# Substitutions in a minibinder against a lipocalin-like protein

The starting design is a 71-residue minibinder that lays its second helix across loops and strands of its target, a lipocalin-like domain-containing protein from Chitinophagaceae.

Starting design: MPSYEEMKAQFEERFKVYEKAKRAKLRKEMKAEGKSEEEIKKRSDDEVEFDYRFQLAEAEAEWEAEKKRRQ

Target: MKKNITALFLLMSYASMAQVEKNAQTSASNKPVADSALGTWVIDLRPTPGSEPYLKDFKFTKIEGKQFDGEFYGYPFQGGFLNTDWEKIYFAFTTADQSGTYFHSGYIEGNKVFGITLNENRKLVLPWRGEKK

Along that helix, the binder's Phe50 rests against target Tyr73 and Arg122, and its Phe54 against target Pro47, Tyr54, Leu124 and Leu126. Binder Glu49 and Asp51 form salt bridges with target Lys56 and Arg122, respectively, while binder Arg43, Asp46 and Glu47 lie by target Tyr73 and Tyr75.

All structures here are predictions, and effects on binding come from scoring their interfaces, not from measurement. Each variant makes one substitution in the parent sequence, meaning the best binder so far, and is compared with it.

## 1. What happens on changing arginine 53 to glutamine in the binder's second helix?

Predicted affinity falls sharply. Gln53 still lies against target Tyr54 but lacks the arginine's hydrogen bond to the backbone of target Pro53. At target Tyr73, binder Asp46 loses its packing and binder Phe50 gains a backbone hydrogen bond. These modest shifts do not readily explain so large a drop.

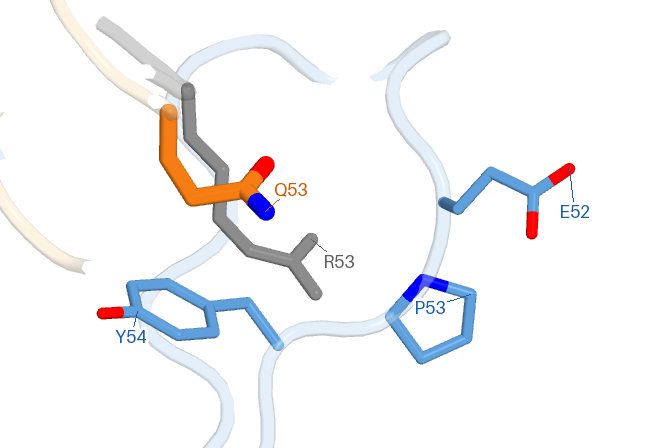
Arginine 53 (gray) to glutamine (orange), with target Glu52, Pro53 and Tyr54 in blue. Dashes in these pictures mark polar contacts in a single prediction; the text counts only contacts that most of the models share.

## 2. How does glutamate 47 to glutamine, in the same helix, fare?

Predicted affinity rises. Glu47 hydrogen-bonds to target Tyr75 but holds a negative charge near target Asp97. The neutral Gln47 instead packs against Asp97 and hydrogen-bonds to target Gln98, and binder Phe50 gains contact with target Leu124. The likely benefit is relief of repulsion by a side chain that can still form hydrogen bonds. Gln47 joins the parent sequence.

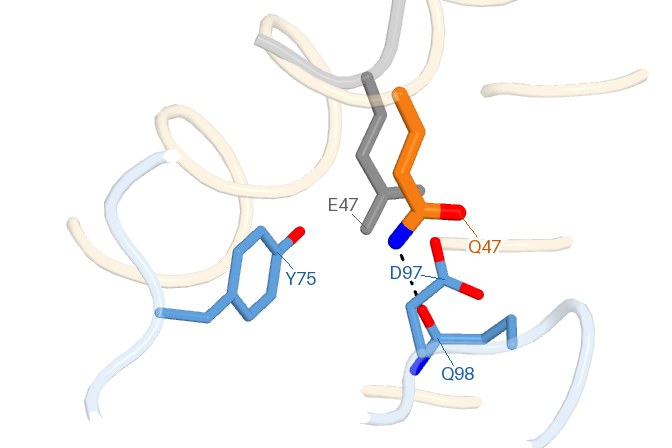
Glutamate 47 to glutamine, beside target Tyr75, Asp97 and Gln98.

## 3. What follows from glutamate 62 to alanine, farther along the helix?

Predicted affinity is essentially unchanged. Neither side chain keeps up a contact with the target, which probably explains the tolerance, although binder Gln47 picks up a hydrogen bond to target Tyr75. The parent sequence keeps Glu62.

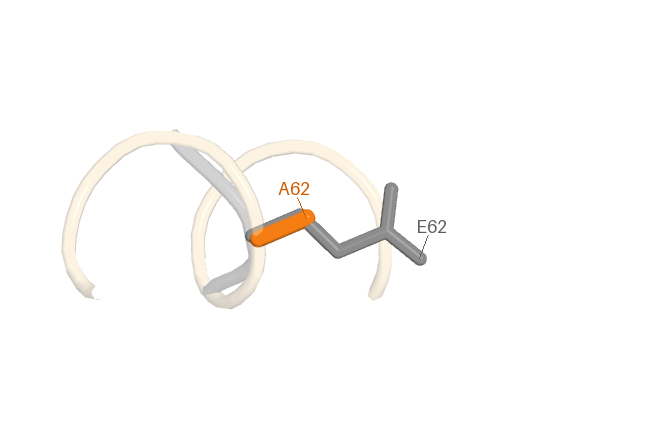
Glutamate 62 to alanine, with no target residue near enough to show.

## 4. How does arginine 53 to histidine compare with the parent sequence?

The two are about level by the score, so Arg53 stays. His53 preserves the packing against target Pro47 and Tyr54 but gives up the bond to the backbone of target Pro53. Elsewhere, binder Glu33 gains a hydrogen bond to target Gln98, and binder Phe54 loses contact with target Tyr54.

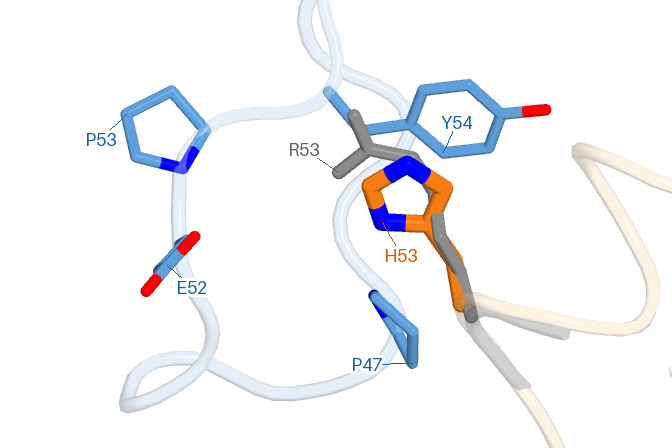
Arginine 53 to histidine, near target Pro47, Glu52, Pro53 and Tyr54.

## 5. What does aspartate 46 to lysine do in the second helix?

Predicted affinity holds steady, and the substitution is not kept. Both residues pack against target Tyr73 and make a backbone hydrogen bond with it, while the longer lysine also reaches target Gly74 and Tyr75. The charge reversal may be tolerated because the shared contacts need no particular charge.

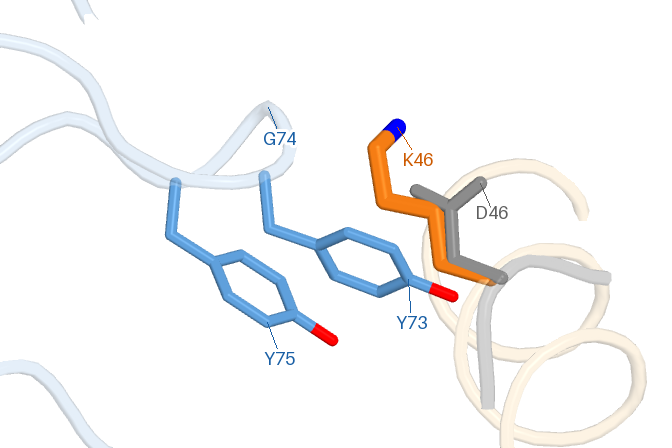
Aspartate 46 to lysine, alongside target Tyr73, Gly74 and Tyr75.

## 6. What is the effect of phenylalanine 50 to tyrosine, midway along that helix?

This substitution is expected to reduce affinity greatly. Phe50 sits against target Arg122 and Leu124. Tyr50 keeps Arg122 but trades Leu124 for target Tyr54, Tyr73 and Leu126, while binder Phe54 parts from target Tyr54. The added hydroxyl plausibly suits this largely nonpolar site poorly, despite the new contacts.

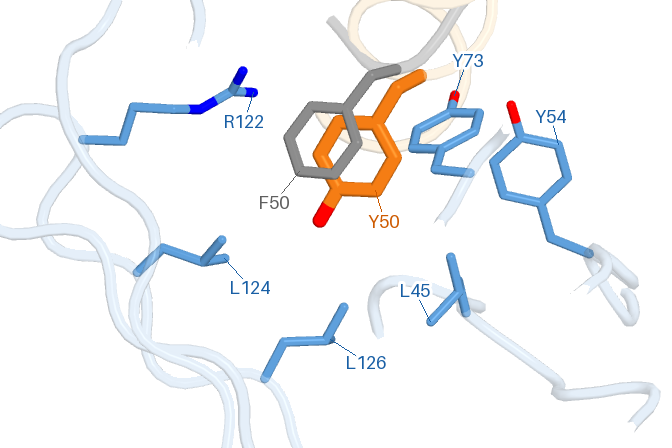
Phenylalanine 50 to tyrosine, among target Leu45, Tyr54, Tyr73, Arg122, Leu124 and Leu126.

## 7. How does lysine 22 to threonine, in the first helix, turn out?

The variant is inferior by the score. Thr22 removes a positive charge near target Arg122 but makes no lasting contact. Binder Gln47 loses its bond to target Gln98, and binder Phe50 leaves target Leu124. New contacts from binder Arg43 to Gln98 and binder Asp46 to target Tyr75 apparently do not compensate. Removing a like charge is no guarantee of improvement.

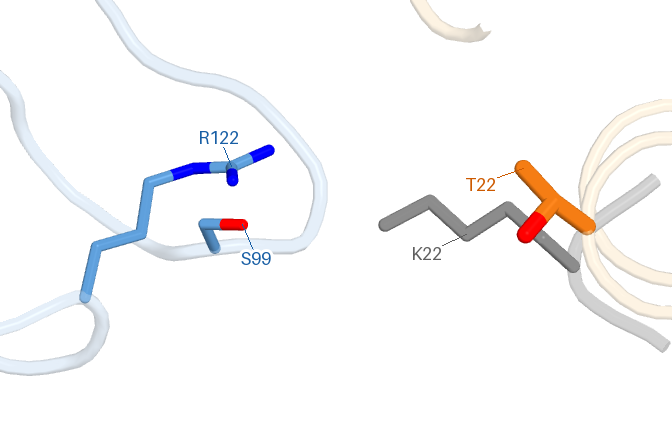
Lysine 22 to threonine, near target Ser99 and Arg122.

## 8. What comes of changing arginine 53 to lysine?

Little change in affinity is expected, and Arg53 remains. Lys53 retains the positive charge and the contact with target Tyr54, but neither touches target Pro47 nor bonds to the backbone of target Pro53. Those two contacts appear dispensable in this parent sequence.

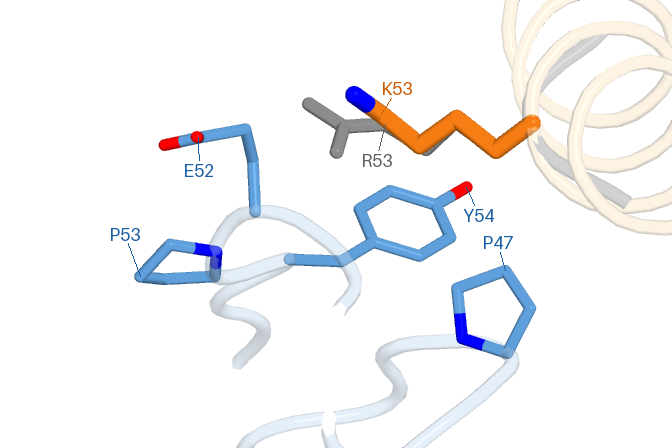
Arginine 53 to lysine, with target Pro47, Glu52, Pro53 and Tyr54.

## 9. How does the design respond to glutamine 47 to alanine?

Predicted affinity falls. Ala47 loses the packing against target Asp97 and the hydrogen bond to target Gln98, and binder Phe50 loses target Leu124. Since alanine is also neutral, glutamine seems to contribute through its reach and its amide, beyond simply lacking a charge.

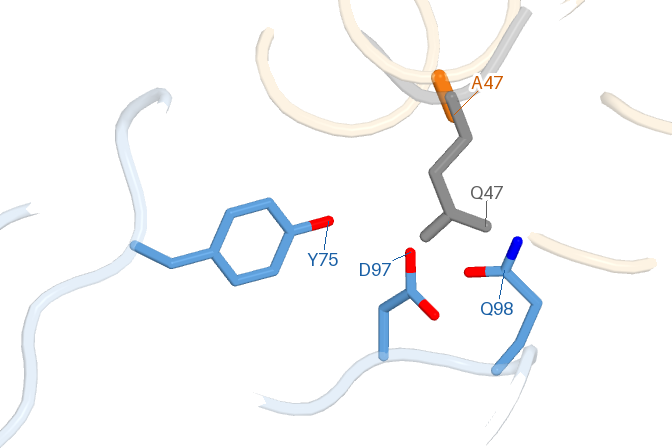
Glutamine 47 to alanine, beside target Tyr75, Asp97 and Gln98.

## 10. What does arginine 43 to isoleucine do, early in the second helix?

The variant is comparable by the score and is not carried forward. Ile43 leans on target Tyr75 as Arg43 does, suggesting that a hydrocarbon surface is enough here. Binder Asp46 adds packing and a hydrogen bond with the same tyrosine, without evident benefit.

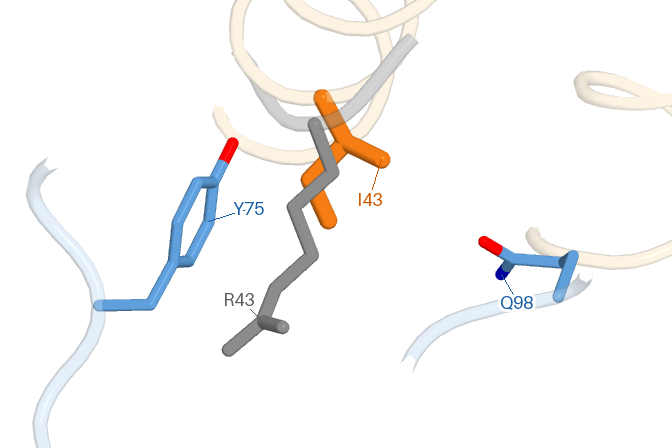
Arginine 43 to isoleucine, near target Tyr75 and Gln98.

## 11. How does arginine 53 to asparagine fare?

Predicted affinity stays about the same, as does the parent sequence's choice of Arg53. Asn53 keeps only the contact with target Tyr54. At target Tyr73, binder Phe50 gains a backbone hydrogen bond and binder Asp46 loses packing. Glutamine shows this same pattern in variant 1, on a different parent sequence, so the missing bond to target Pro53 cannot alone explain that drop.

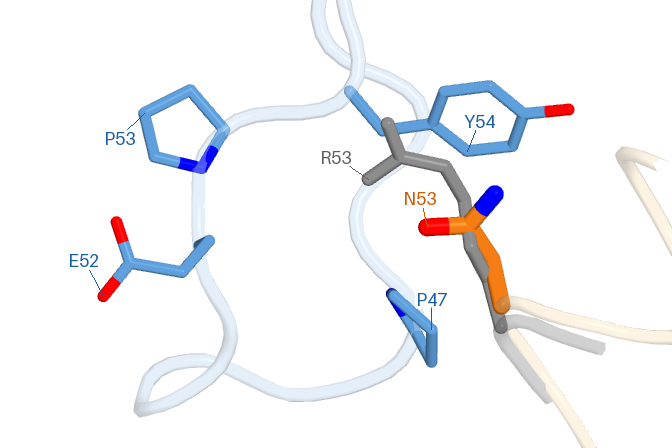
Arginine 53 to asparagine, by target Pro47, Glu52, Pro53 and Tyr54.

## 12. What follows from lysine 35 to tyrosine, in the loop between the helices?

This substitution is expected to enhance affinity, and Tyr35 enters the parent sequence. Lys35 has no stable target contact, and Tyr35 only grazes target Gln98. However, binder Glu33 gains a hydrogen bond to Gln98, and binder Asp46 packs against and bonds to target Tyr75. The ring may act indirectly by settling the loop, though these contacts also appear separately in variants with no gain.

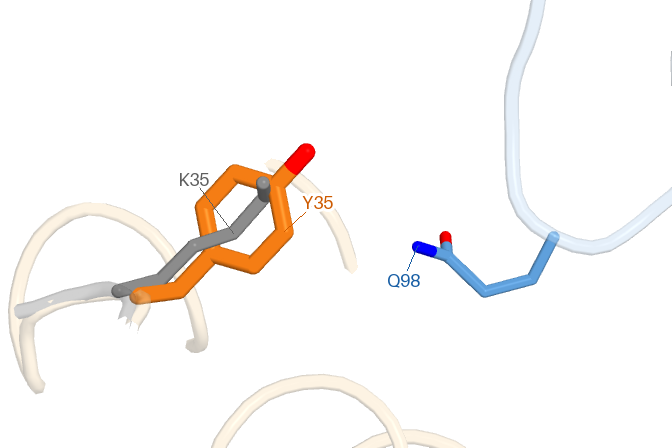
Lysine 35 to tyrosine, with target Gln98.

## 13. What is the effect of glutamate 29 to leucine, in the first helix?

Predicted affinity falls steeply. Glu29 merely brushes target Gln98, and Leu29 makes no steady contact. Yet binder Met30 and Glu33 both lose hold of Gln98, and binder Gln47 separates from target Asp97. The glutamate may help position its neighbours.

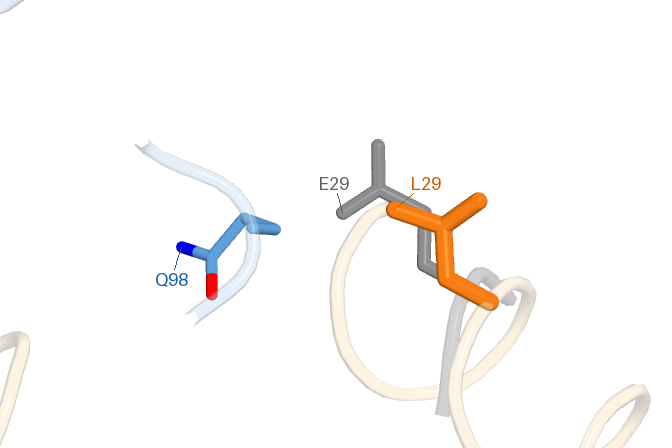
Glutamate 29 to leucine, near target Gln98.

## 14. How does glutamate 33 to histidine, a turn farther on, compare?

It is far inferior by the score. His33 does not reproduce the hydrogen bond to target Gln98. Binder Met30, Gln47 and Phe50 also lose their packing against target Gln98, Asp97 and Leu124, respectively. A carboxylate is a good acceptor for a glutamine amide, and this pairing may steady the wider interface.

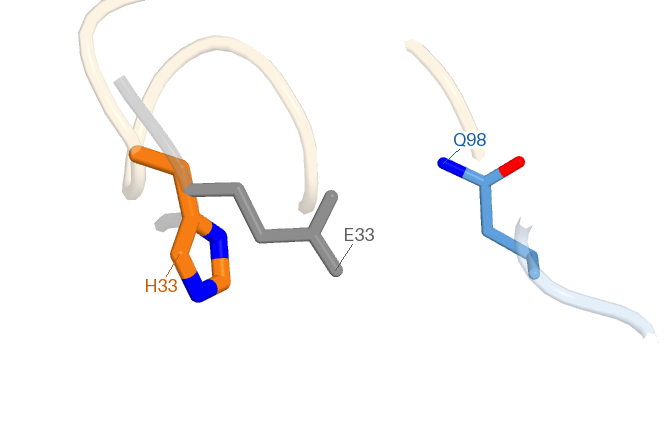
Glutamate 33 to histidine, beside target Gln98.

## 15. What happens with methionine 30 to alanine, also in the first helix?

The substitution is expected to reduce affinity. Met30 lies against target Gln98, which the short alanine does not reach. Binder Glu33 loses its bond to Gln98, and binder Phe50 its contact with target Leu124. Methionine's length probably helps enclose the target glutamine.

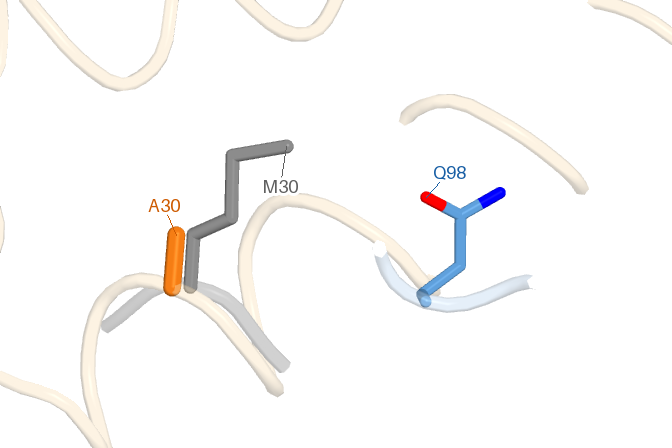
Methionine 30 to alanine, with target Gln98.

## 16. What does phenylalanine 50 to glutamate do?

Predicted affinity falls a long way. Glu50 forms a salt bridge with target Arg122, hydrogen-bonds to target Tyr73 and touches target Tyr54, but the ring's packing against Arg122 and target Leu124 is gone. Binder Met30 also loses target Gln98, and binder Asp46 its bond to target Tyr75. As with tyrosine, a more polar side chain seems a poor replacement for the plain ring.

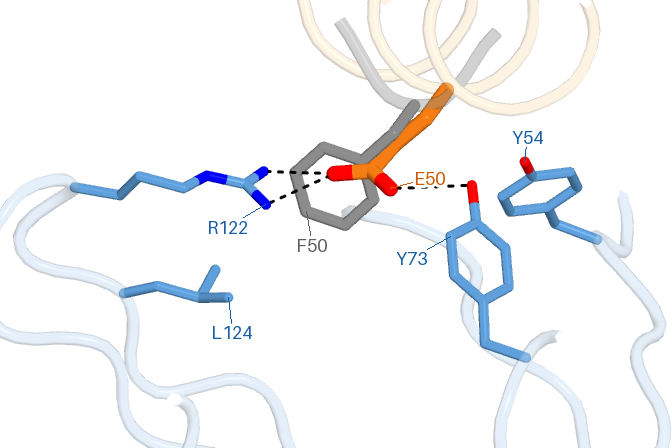
Phenylalanine 50 to glutamate, among target Tyr54, Tyr73, Arg122 and Leu124.

## 17. How does glutamate 49 to aspartate, in the second helix, turn out?

The variant is inferior by the score. Asp49 stays against target Tyr54 and adds a hydrogen bond to it, while binder Phe50 gains contact with target Tyr73. The salt bridge to target Lys56 disappears, however, presumably because aspartate is one methylene shorter.

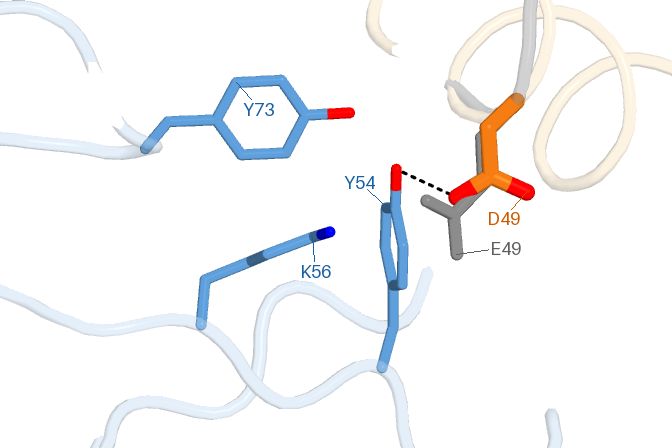
Glutamate 49 to aspartate, near target Tyr54, Lys56 and Tyr73.

## 18. What comes of changing glutamate 29 to phenylalanine?

It is expected to reduce affinity substantially. Phe29 loses the glutamate's light touch on target Gln98, and binder Leu26, Met30 and Glu33 all disengage from that residue. New contacts, including a salt bridge from binder Asp46 to target Lys56, do not rescue the variant. Like leucine, this hydrophobic replacement appears to disturb how the first helix sits.

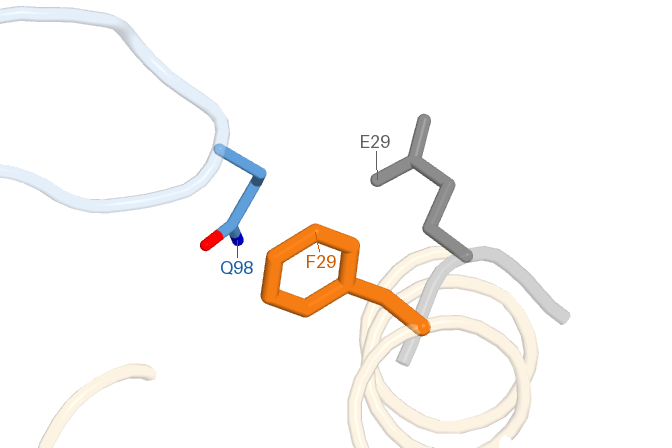
Glutamate 29 to phenylalanine, by target Gln98.

## 19. How does the design respond to glutamate 33 to leucine?

Predicted affinity falls markedly. Leucine's side chain cannot hydrogen-bond to target Gln98. Binder Met30 loses Gln98 too, and binder Phe50 exchanges target Leu124 for Tyr73. Together with histidine, this suggests that the glutamate's polar contact matters.

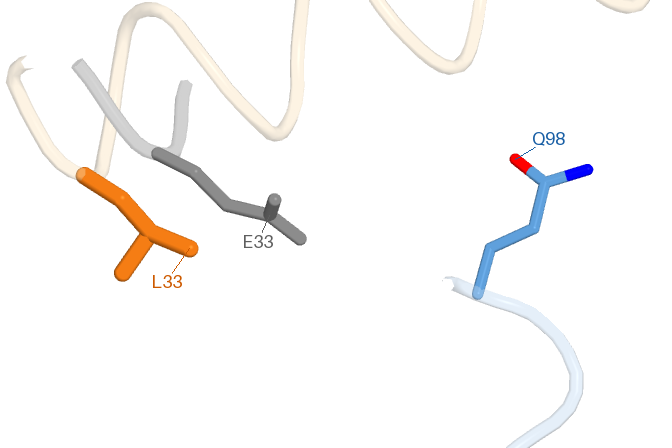
Glutamate 33 to leucine, near target Gln98.

## The resulting design and what the target wants

The best design is variant 12, which combines glutamate 47 to glutamine with lysine 35 to tyrosine. It is far superior to the start by the score, and its interface is predicted with confidence.

Final design: MPSYEEMKAQFEERFKVYEKAKRAKLRKEMKAEGYSEEEIKKRSDDQVEFDYRFQLAEAEAEWEAEKKRRQ

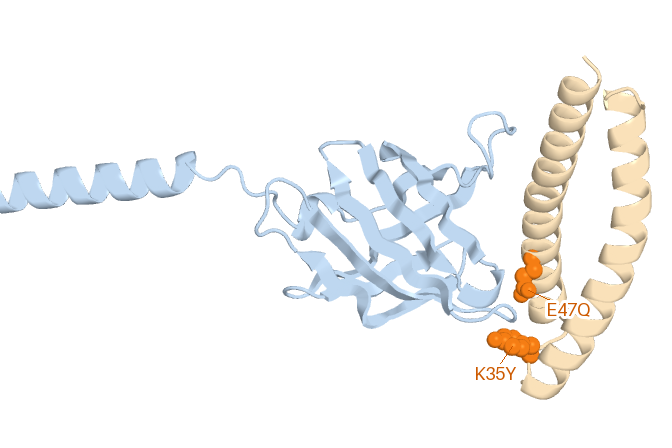
The final complex, with the target in pale blue, the binder in pale orange, and the substituted Tyr35 and Gln47 as orange spheres.

The predictions favor a nonpolar aromatic centre, with binder Phe50 against target Arg122 and Leu124. Beside it, binder Glu49 has the length to reach target Lys56. Binder Phe54 covers target Pro47, Tyr54, Leu124 and Leu126, and binder Asp51 pairs with Arg122, though neither position is tested by substitution.

Around target Asp97 and Gln98, they favor a neutral amide at binder position 47, a long side chain such as methionine at 30, glutamates at 29 and 33, and tyrosine at 35. Elsewhere on the binder, lysine is preferred to threonine at 22. Positions 43, 46 and 62 tolerate the replacements tried, as does 53 apart from the unexplained glutamine result.

The changes to avoid, by these predictions, are added polarity at binder position 50, an acid or a very small residue at 47, shorter side chains at 30 or 49, and hydrophobic or ring-bearing replacements for the glutamates near target Gln98.